# Antibody substitutions against a DUF2564 protein

The target was a DUF2564 domain-containing protein, or possibly one domain of it. The binder, an antibody Fv, was modelled on a site made of helical surfaces and adjoining loops. Nothing was measured experimentally: all structures and effects on binding were computational predictions.

Target sequence: MTTRYDSSLQSQNSVSQAQNAVEKLHNAVSSALSHPTGQMIEQAHNRLAHTEQAVRQAGLAENRQAVELAEEMLAEEKSRLASLTSEEGKSNS

Starting heavy and light chains: VH: QVQLVQSGAEVKKPGASVKVSCKASGYTFTNYPITWVRQAPGQGLEWMGWIFPRLGKANYAQRLQGRVTMTTDTSTSTAYMELRSLRSDDTAVYYCARLVVTKGDFFDVYLDPWGQGTLVTVSS VL: DIQMTQSPSSLSASVGDRVTITCRASQSVGRYLNWYQQKPGKAPKLLISAASRLQSGVPSRFSGSGSGTDFTLTISSLQPDDFATYYCQQSYSSPLTFGQGTKLEIK

Computed backbone of the complex, before any changes:
């Protein structure tokens, strides 16, 4: 029924989905930083995995400015989440 | 030689406040939440809450909400716990402990090390 | 809140005995279960994290097992230094909760 708009709508939807996923990831990371329990940490990492997939999918879209923003926001959330775990001394071995 | 060193014992009257300090050394203070746990004489361990120094954000046990404030001073690597409106049943040893999260094959969340404890006695 | 129930509350045992302490959670905590040892007048000391991960410097006679709701701390051959109170603690959800403790006395 709407197939003649599908590729343009899919490109717009893909970027919108990545932006929404980053927003949900931000909320999950904020929750884990506030409540660093096993439950919250696992939920944030599951969100991260889903968001990485969504941003990778959006990376094929023509709107590079919106994709680059989502990539930057994803990288920031990864850094925020990583700050919770004690991995800094391990690689220094 | 990660260690937490707490302030000395306190004797307080009901209605007063107490502020216990916990100085951290041997690790990056801002990377780990500081957790507060208390133990009434002859009793078990009660989680009071924690504060993540990087965020300055604290979360408290529901029973203590409104009476407890947790803060940090990152320039001195020191955490503080203040308990207000003291009652006789607040008599306890108060511990700080570092919350550690590690990642390997699976996540691990635990308390290590603990401070030596601070006895707070609330009596008339 | 997740309630943690230890059994027994206290026990007496002889040097060389195998000692088993159990911990039951009121709902699943996955593997997010820690064991602490506390001697009189001292702060708790972490023995085991993630149900079974023995901490550095802890004697190998200590072991932990379980997942979900049922957990066990075992001391395979009791030594005089093991006289203490043992606490389990879940780290799956807030508030972090401890078992009521098991006081181990050596005969």
């Amino acid at each position: 029924m709407t197939t003649r708009y599908d590729s343009s709508l899919q490109s717009q939807n893909s970027v919108s989905q990545a932006q929404n996923a980053v927003e949900k990831l931000h909320n999950a990371v904020s929750s884990a930083l506030s409540h660093p329990t096993g439950q919250m940490i696992e939920q944030a990492h599951n969100r991260l995995a889903h968001t990485e997939q969504a941003v990778r999918q959006a990376g094929l879209a023509e709107n590079r400015q919106a994709v680059e923003l989502a990539e930057e926001m994803l990288a920031e959330e990864k850094s925020r989440l990583a700050s919770l775990t004690s991995e800094e001394g391990k690689s220094n071995s | 030689q990660v260690q937490l060193v707490q302030s000395g014992a306190e004797v307080k009257k009901p209605g007063a406040s107490v502020k216990v300090s916990c100085k951290a050394s041997g690790y990056t203070f801002t990377n780990y939440p500081i957790t507060w746990v208390r133990q009434a004489p002859g009793q078990g361990l009660e989680w009071m809450g924690w504060i993540f120094p990087r965020l300055g954000k604290a979360n408290y046990a529901q029973r203590l909400q409104g009476r407890v404030t947790m803060t940090t001073d990152t320039s001195t690597s020191t955490a503080y716990m203040e308990l207000r409106s003291l009652r006789s049943d607040d008599t306890a040893v108060y511990y700080c402990a570092r919350l550690v999260v590690t990642k390997g094959d699976f996540f691990d969340v635990y308390l290590d090390p603990w401070g030596q404890g601070t006895l707070v006695t609330v009596s008339s | 809140d997740i309630q943690m129930t230890q059994s027994p509350s206290s026990l007496s045992a002889s040097v060389g005995d195998r000692v088993t302490i159990t911990c039951r959670a009121s709902q699943s905590v996955g593997r997010y279960l820690n064991w602490y040892q506390q001697k009189p007048g001292k702060a708790p000391k972490l023995l085991i994290s993630a149900a079974s991960r023995l901490q550095s410097g802890v004697p190998s006679r200590f072991s932990g097992s379980g997942s979900g709701t049922d957990f066990t701390l075992t001391i395979s051959s009791l030594q005089p230094d093991d006289f203490a109170t043992y606490y389990c603690q879940q780290s799956y959800s807030s508030p972090l909760t401890f078992g009521q403790g098991t006081k181990l006395e050596i005969k």

Residues were numbered sequentially along each chain. Each design was made from the best design so far and compared with it.

## Heavy Arg54 to Thr, light Ser93 to Trp

This design had threonine in place of heavy Arg54, which grazed target Ser83, and tryptophan in place of light Ser93, which grazed target Thr37 and Gln39. It was a poorer predicted binder and was dropped. The antibody sat differently, with the threonine against target Glu76 and the tryptophan against target Asn63.

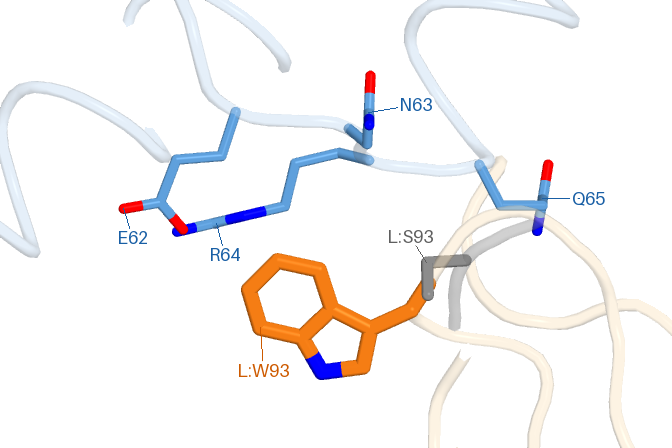
Light Ser93 (gray, old binder overlaid on the new pose) and its tryptophan replacement (orange), with target residues 62–65 (blue). Here and below, any dashes link polar atoms that lie close in one sampled model; some don't hold up in repeat predictions, and the text doesn't count them.

## Light Tyr32 to Ser

Serine went in place of light Tyr32, which lay against target Gly38 and Glu42 and hydrogen-bonded to the glutamate. The design was inferior by the score. Serine only brushed Gly38, probably being too short to reach Glu42, and light Tyr92 lost its backbone hydrogen bond with Gly38.

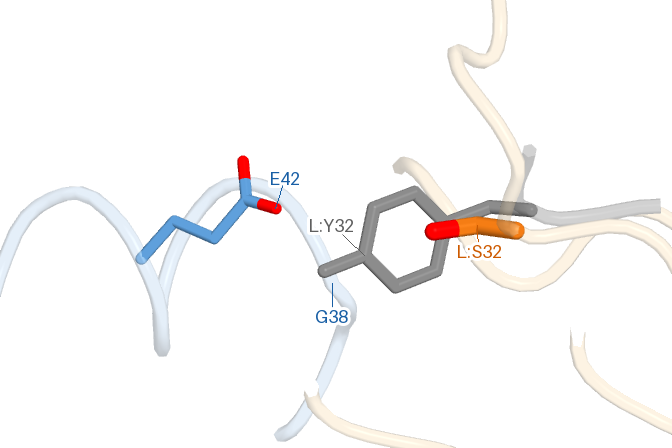
Serine in place of light Tyr32, with target Gly38 and Glu42.

## Heavy Trp50 to Ile, light Leu96 to Thr

Heavy Trp50 covered target His35, Pro36 and Thr37 and hydrogen-bonded to the target Ser34 backbone; light Leu96 just reached Thr37. With isoleucine and threonine in their respective places, predicted binding was far poorer. No reliable pose emerged, perhaps because isoleucine lacked the broad ring that covered this loop.

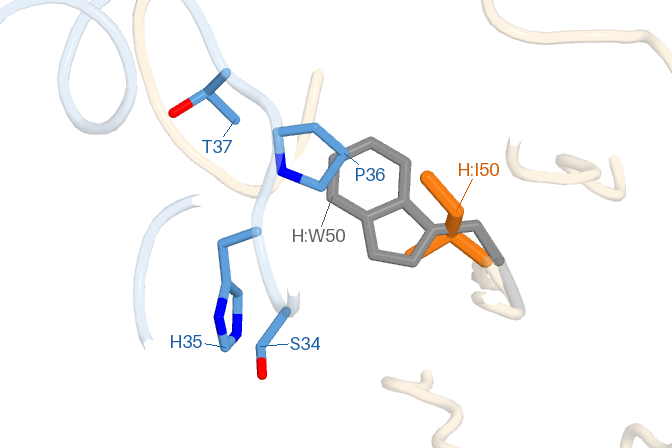
Isoleucine in place of heavy Trp50, overlaid on the earlier pose, with target residues 34–37.

## Light Tyr32 to Arg, light Ser91 to Gly

Arginine in place of light Tyr32, the partner of target Gly38 and Glu42, came with glycine in place of light Ser91, whose backbone hydrogen-bonded to Gly38. The pair was far inferior by the score, and the complex could not be placed confidently. Glycine may have loosened its loop, but the substitutions were not tested separately.

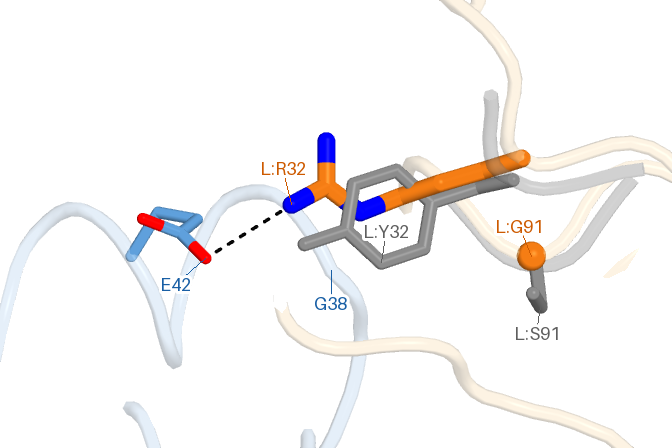
Arginine and glycine in place of light Tyr32 and Ser91, with target Gly38 and Glu42.

## Heavy Asn31 to Phe, heavy Leu99 to Ile

Phenylalanine went in place of heavy Asn31, which skimmed target Ser83 and Glu88, and isoleucine in place of heavy Leu99, which rested on target Pro36. The result was a poorer predicted binder. Phenylalanine only skimmed Ser83, and isoleucine hardly reached Pro36, possibly because it branches closer to the backbone than leucine.

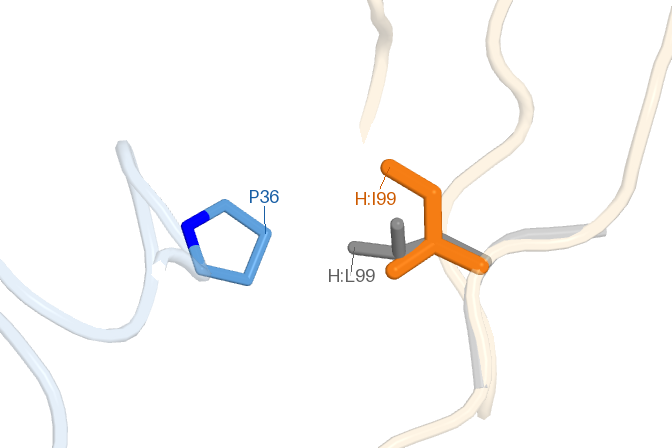
Isoleucine in place of heavy Leu99, with target Pro36.

## Heavy Lys57 to Pro, light Ser94 to Tyr

This design carried proline in place of heavy Lys57, a hydrogen-bond partner of target Ser34, and tyrosine in place of light Ser94, which brushed target His35 and Thr37. It was a much poorer predicted binder, without a dependable pose. Proline could not supply lysine's hydrogen bond, and tyrosine may have crowded the target loop.

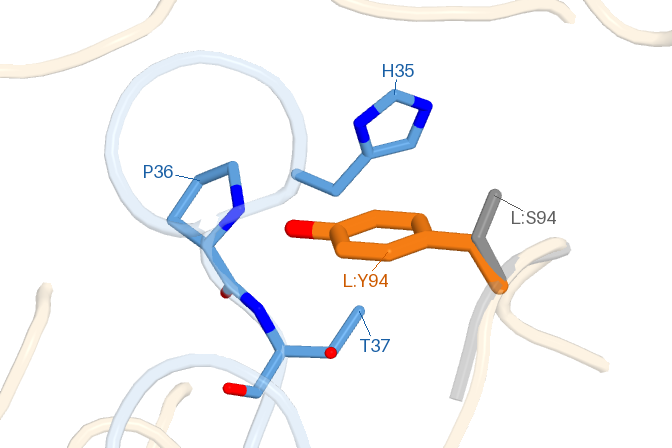
Tyrosine in place of light Ser94, overlaid on the earlier pose, with target His35, Pro36 and Thr37.

## Light Tyr32 to Lys

Lysine alone was tried in place of light Tyr32, opposite target Gly38 and Glu42. By the score, it was inferior. It touched both residues and formed a salt bridge with Glu42, but light Tyr92 lost its packing and backbone hydrogen bond with Gly38. Taken with serine, this suggested that tyrosine's ring supported the neighbouring contacts in a way charge could not.

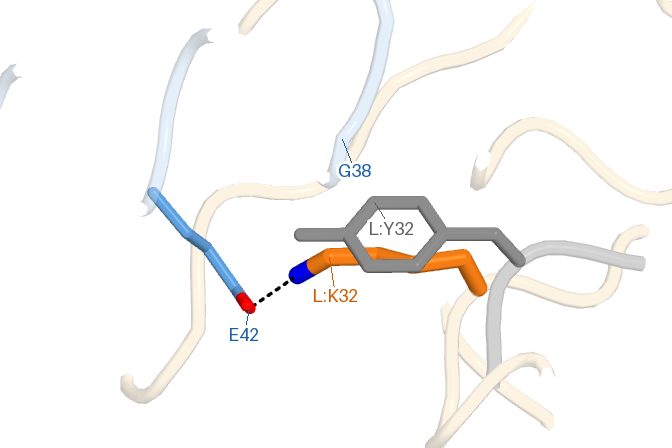
Lysine in place of light Tyr32, with target Gly38 and Glu42.

## Heavy Arg54 to Lys

Lysine went in place of heavy Arg54, which made only glancing contact with target Ser83. This was a better predicted binder and replaced the starting sequence as the best design so far. Lysine hydrogen-bonded to Ser83, and heavy Tyr32 gained a hydrogen bond to the target Glu88 backbone. The smaller charged tip probably fitted beside the serine more easily.

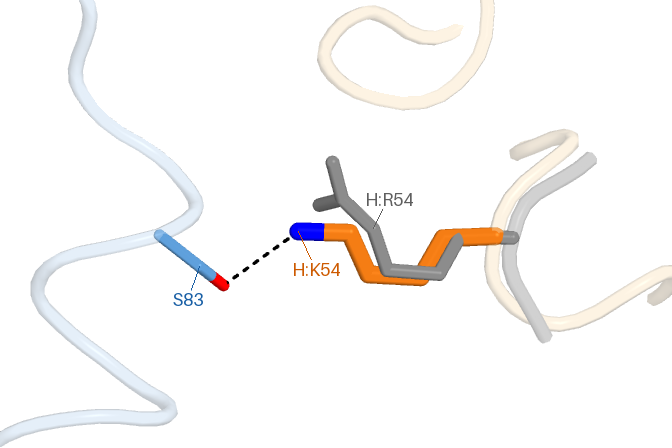
Lysine in place of heavy Arg54, with target Ser83.

## Heavy Phe107 to Trp

Heavy Phe107 lay against target Ile41, His45 and Thr85. Tryptophan in its place left the score about level and was not kept. The larger ring still met Ile41 and His45 but not Thr85, and hydrogen bonds from heavy Thr28 and Tyr32 to target Glu88 disappeared, apparently at little cost.

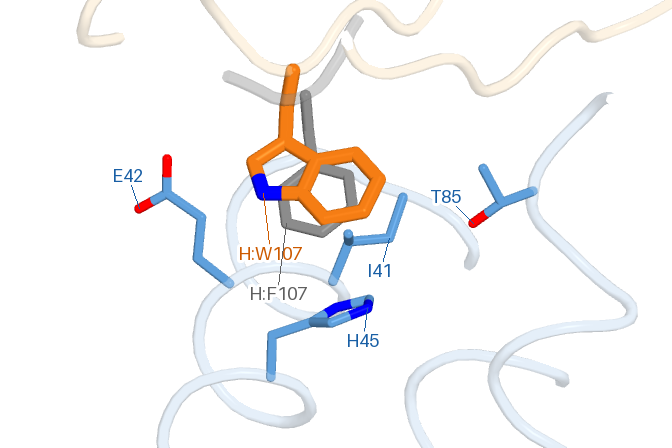
Tryptophan in place of heavy Phe107, with target Ile41, Glu42, His45 and Thr85.

## Heavy Tyr27 to Pro, heavy Val101 to Thr

Proline went in place of heavy Tyr27, which grazed target Glu88, and threonine in place of heavy Val101, which sat on target Ile41. Predicted binding was much poorer, and the pose was uncertain. Threonine's hydroxyl may have suited the hydrophobic isoleucine badly, or proline may have distorted its own loop.

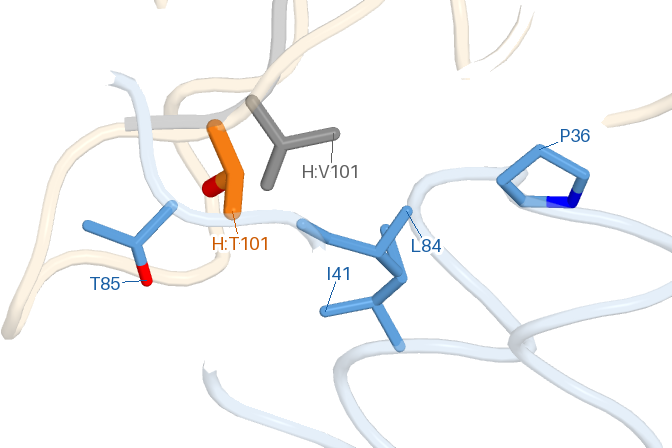
Threonine in place of heavy Val101, with target Pro36, Ile41, Leu84 and Thr85.

## Heavy Trp50 to Met, light Ser93 to Val

This design put methionine in place of heavy Trp50, which spanned target residues 34–37, and valine in place of light Ser93, at the edge of target Thr37 and Gln39. It proved far inferior by the score and gave no trustworthy pose. Both designs lacking Trp50 thus pointed to a need for its ring, although each carried a second substitution.

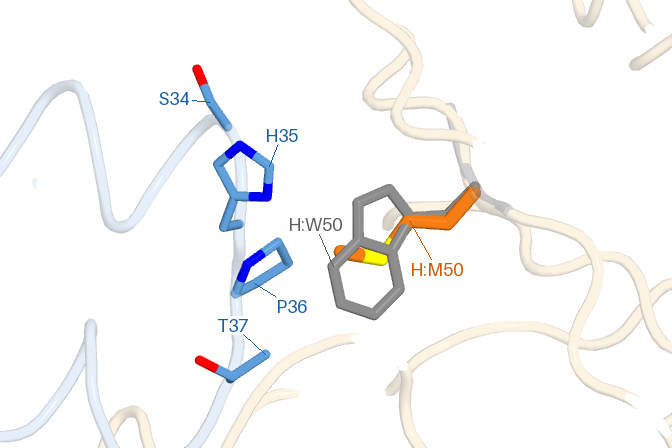
Methionine in place of heavy Trp50, overlaid on the earlier pose, with target residues 34–37.

## Heavy Thr102 to Arg, light Ser94 to Glu

Arginine went in place of heavy Thr102, which brushed target Ser86, and glutamate in place of light Ser94, which brushed target His35 and Thr37. The design was superior by the score, and both were carried forward. Arginine lay against target Gly89, while glutamate packed against His35 and hydrogen-bonded to it. The longer side chains' reach plausibly outweighed the loss of hydrogen bonds from heavy Thr28 and Tyr32 to target Glu88.

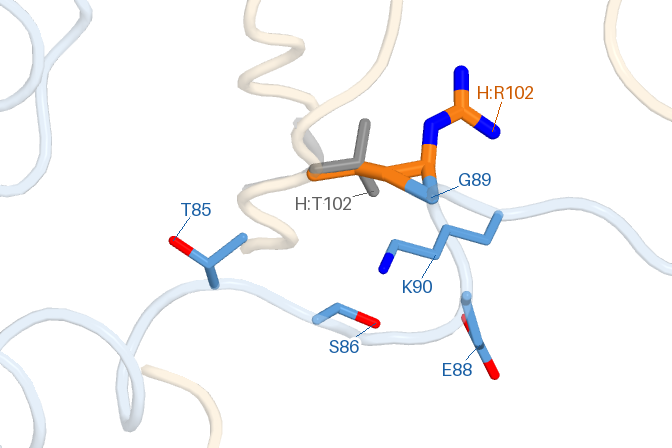
Arginine in place of heavy Thr102, with target Thr85, Ser86, Glu88, Gly89 and Lys90.

## Heavy Val100 and Val101 to Tyr

Tyrosines went in place of heavy Val100, which skimmed target Ser86, and heavy Val101, which packed against target Ile41 and Leu84 and shared a backbone hydrogen bond with Ser86. This made a far poorer predicted binder. Tyr100 only grazed target Glu88; Tyr101 kept the packing and added target Pro36, but lost the backbone bond. The rings may have been too bulky for this spot.

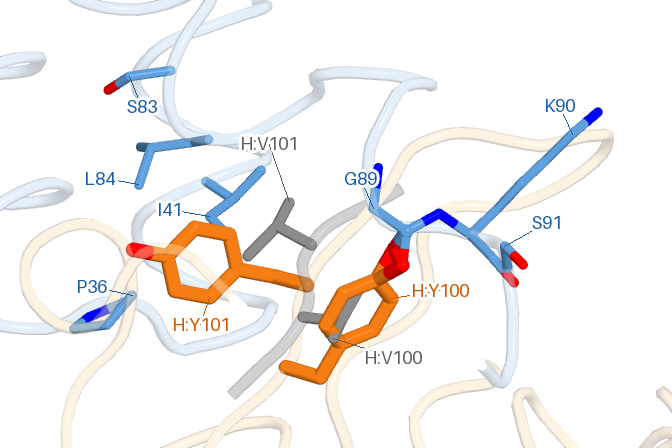
Tyrosines in place of heavy Val100 and Val101, with target residues including Pro36, Ile41 and Leu84.

## Heavy Phe52 to Leu, light Tyr92 to Leu

Leucines went in place of heavy Phe52, which rested on target Leu33 and Leu84, and light Tyr92, which covered target Gly38 and Gln39 and hydrogen-bonded through its backbone to target Thr37 and Gln39. The design was far inferior by the score. The pose shifted, Leu52 scarcely reached Leu33, and Leu92 kept backbone bonds but no longer covered Gly38. Glycine has no side chain, so its exposed backbone may have suited a flat ring better.

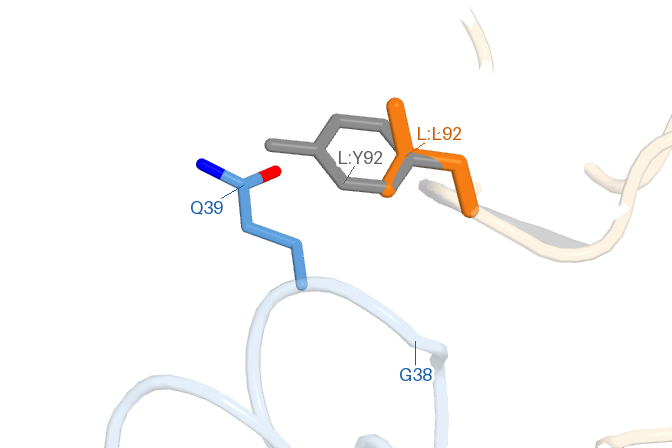
Leucine in place of light Tyr92, with target Gly38 and Gln39.

## Heavy Lys54 to His, light Tyr92 to Thr

Histidine in place of heavy Lys54, which hydrogen-bonded to target Ser83, accompanied threonine in place of light Tyr92, which engaged target residues 37–39. A much poorer predicted binder resulted. In a shifted pose, histidine met target Glu76, Ser79 and Arg80, threonine held no stable contact, and packing on target His35, Glu42 and Ser86 was lost elsewhere. Losing the ring at light 92 was again a possible cause.

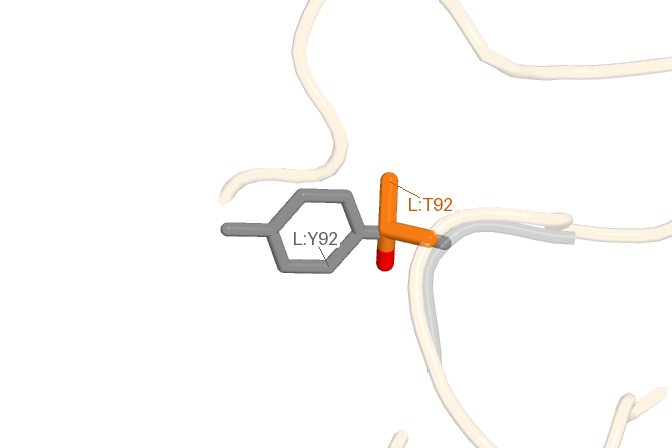
Threonine in place of light Tyr92, with the old binder overlaid on the new pose and no target residue near enough to draw.

## Heavy Phe52 to Ile, light Ser93 to Asp

Isoleucine went in place of heavy Phe52, the contact for target Leu33 and Leu84, and aspartate in place of light Ser93, which grazed target Thr37 and Gln39. As a better predicted binder, this became the best design so far. Isoleucine lay against target Ser34, while aspartate remained peripheral. Heavy Asn59 traded packing on target His35 for a hydrogen bond, and light Tyr92 regained its backbone bond with target Gly38. A closer fit along that loop may have helped, though neither substitution could be credited alone.

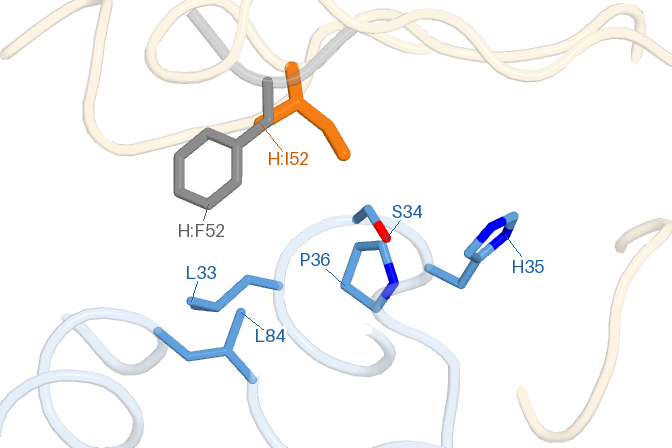
Isoleucine in place of heavy Phe52, with target residues 33–36 and Leu84.

## Heavy Phe107 to Ile, light Tyr92 to Trp

This design had isoleucine in place of heavy Phe107, against target Ile41 and His45, and tryptophan in place of light Tyr92, along target residues 37–39. Predicted binding was essentially unchanged, and neither was kept. Isoleucine retained only Ile41. Tryptophan lost the backbone bond with Gly38 but still covered it and Gln39 and reached target Glu42, consistent with a preference for a ring there.

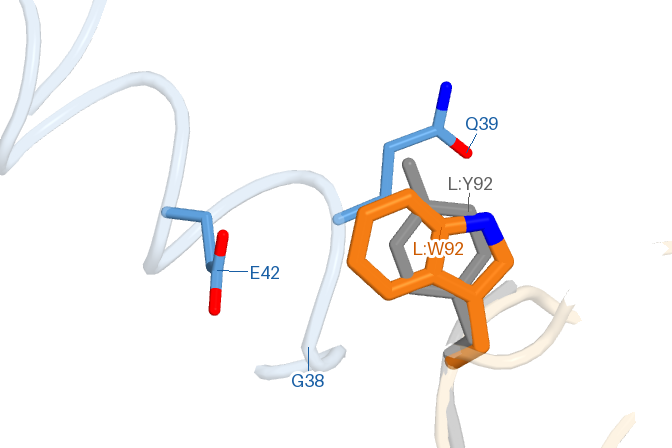
Tryptophan in place of light Tyr92, with target Gly38, Gln39 and Glu42.

## Heavy Arg102 to Gln, heavy Phe107 to Tyr

Glutamine went in place of heavy Arg102, by then only brushing target Thr85, and tyrosine in place of heavy Phe107, on target Ile41 and His45. The score was about the same, so the earlier design stood. Glutamine skimmed target Thr85, Ser86 and Lys90, and tyrosine packed only against Ile41. Neither the arginine's charge nor the His45 contact appeared essential.

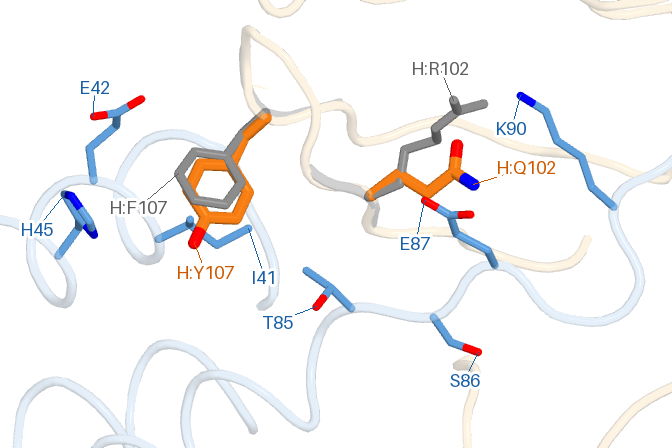
Glutamine and tyrosine in place of heavy Arg102 and Phe107, with target residues including Ile41, His45, Thr85, Ser86 and Lys90.

## The resulting design

The best design overall carried heavy Ile52, Lys54 and Arg102 with light Asp93 and Glu94. It was a far better predicted binder than the start, with a confidently modelled interface.

Final sequences: VH: QVQLVQSGAEVKKPGASVKVSCKASGYTFTNYPITWVRQAPGQGLEWMGWIIPKLGKANYAQRLQGRVTMTTDTSTSTAYMELRSLRSDDTAVYYCARLVVRKGDFFDVYLDPWGQGTLVTVSS VL: DIQMTQSPSSLSASVGDRVTITCRASQSVGRYLNWYQQKPGKAPKLLISAASRLQSGVPSRFSGSGSGTDFTLTISSLQPDDFATYYCQQSYDEPLTFGQGTKLEIK

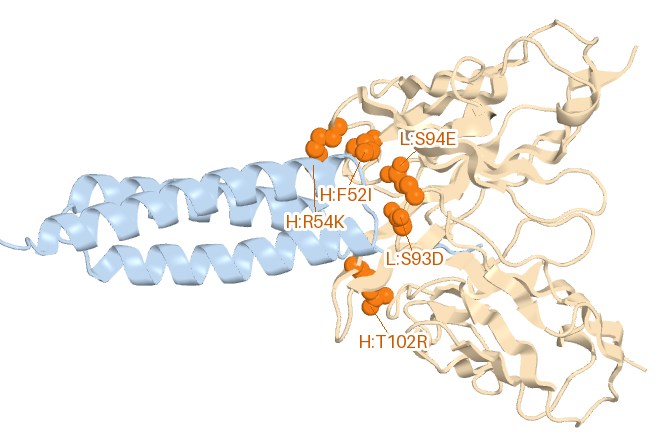
The final complex, with the target pale blue, the binder pale orange and the substituted side chains as orange spheres.

## What the predictions favored

The interface centred on target residues 33–42. The predictions favored broad rings over this stretch: heavy Trp50 on His35, Pro36 and Thr37, light Tyr32 on Gly38 and Glu42, and tyrosine or tryptophan at light 92 on Gly38 and Gln39. The backbones of light 91 and 92 supplied hydrogen bonds, while polar heavy Asn59 and light Glu94 engaged target His35.

Aliphatic side chains suited the surrounding contacts: heavy Ile52 and Leu55 by target Leu33 and Ser34, heavy Leu99 on target Pro36, and compact heavy Val101 against target Ile41 and Leu84. Heavy 107 accepted several sizeable side chains, all touching Ile41. Heavy Tyr32 held target Ser86, and lysine was preferred to arginine at heavy 54.

The predictions argued against replacing the central rings with non-aromatic residues, even to gain a salt bridge. Bulk at heavy 100 and 101 and new prolines or glycines in the binding loops also looked unfavorable, though that evidence came only from paired substitutions.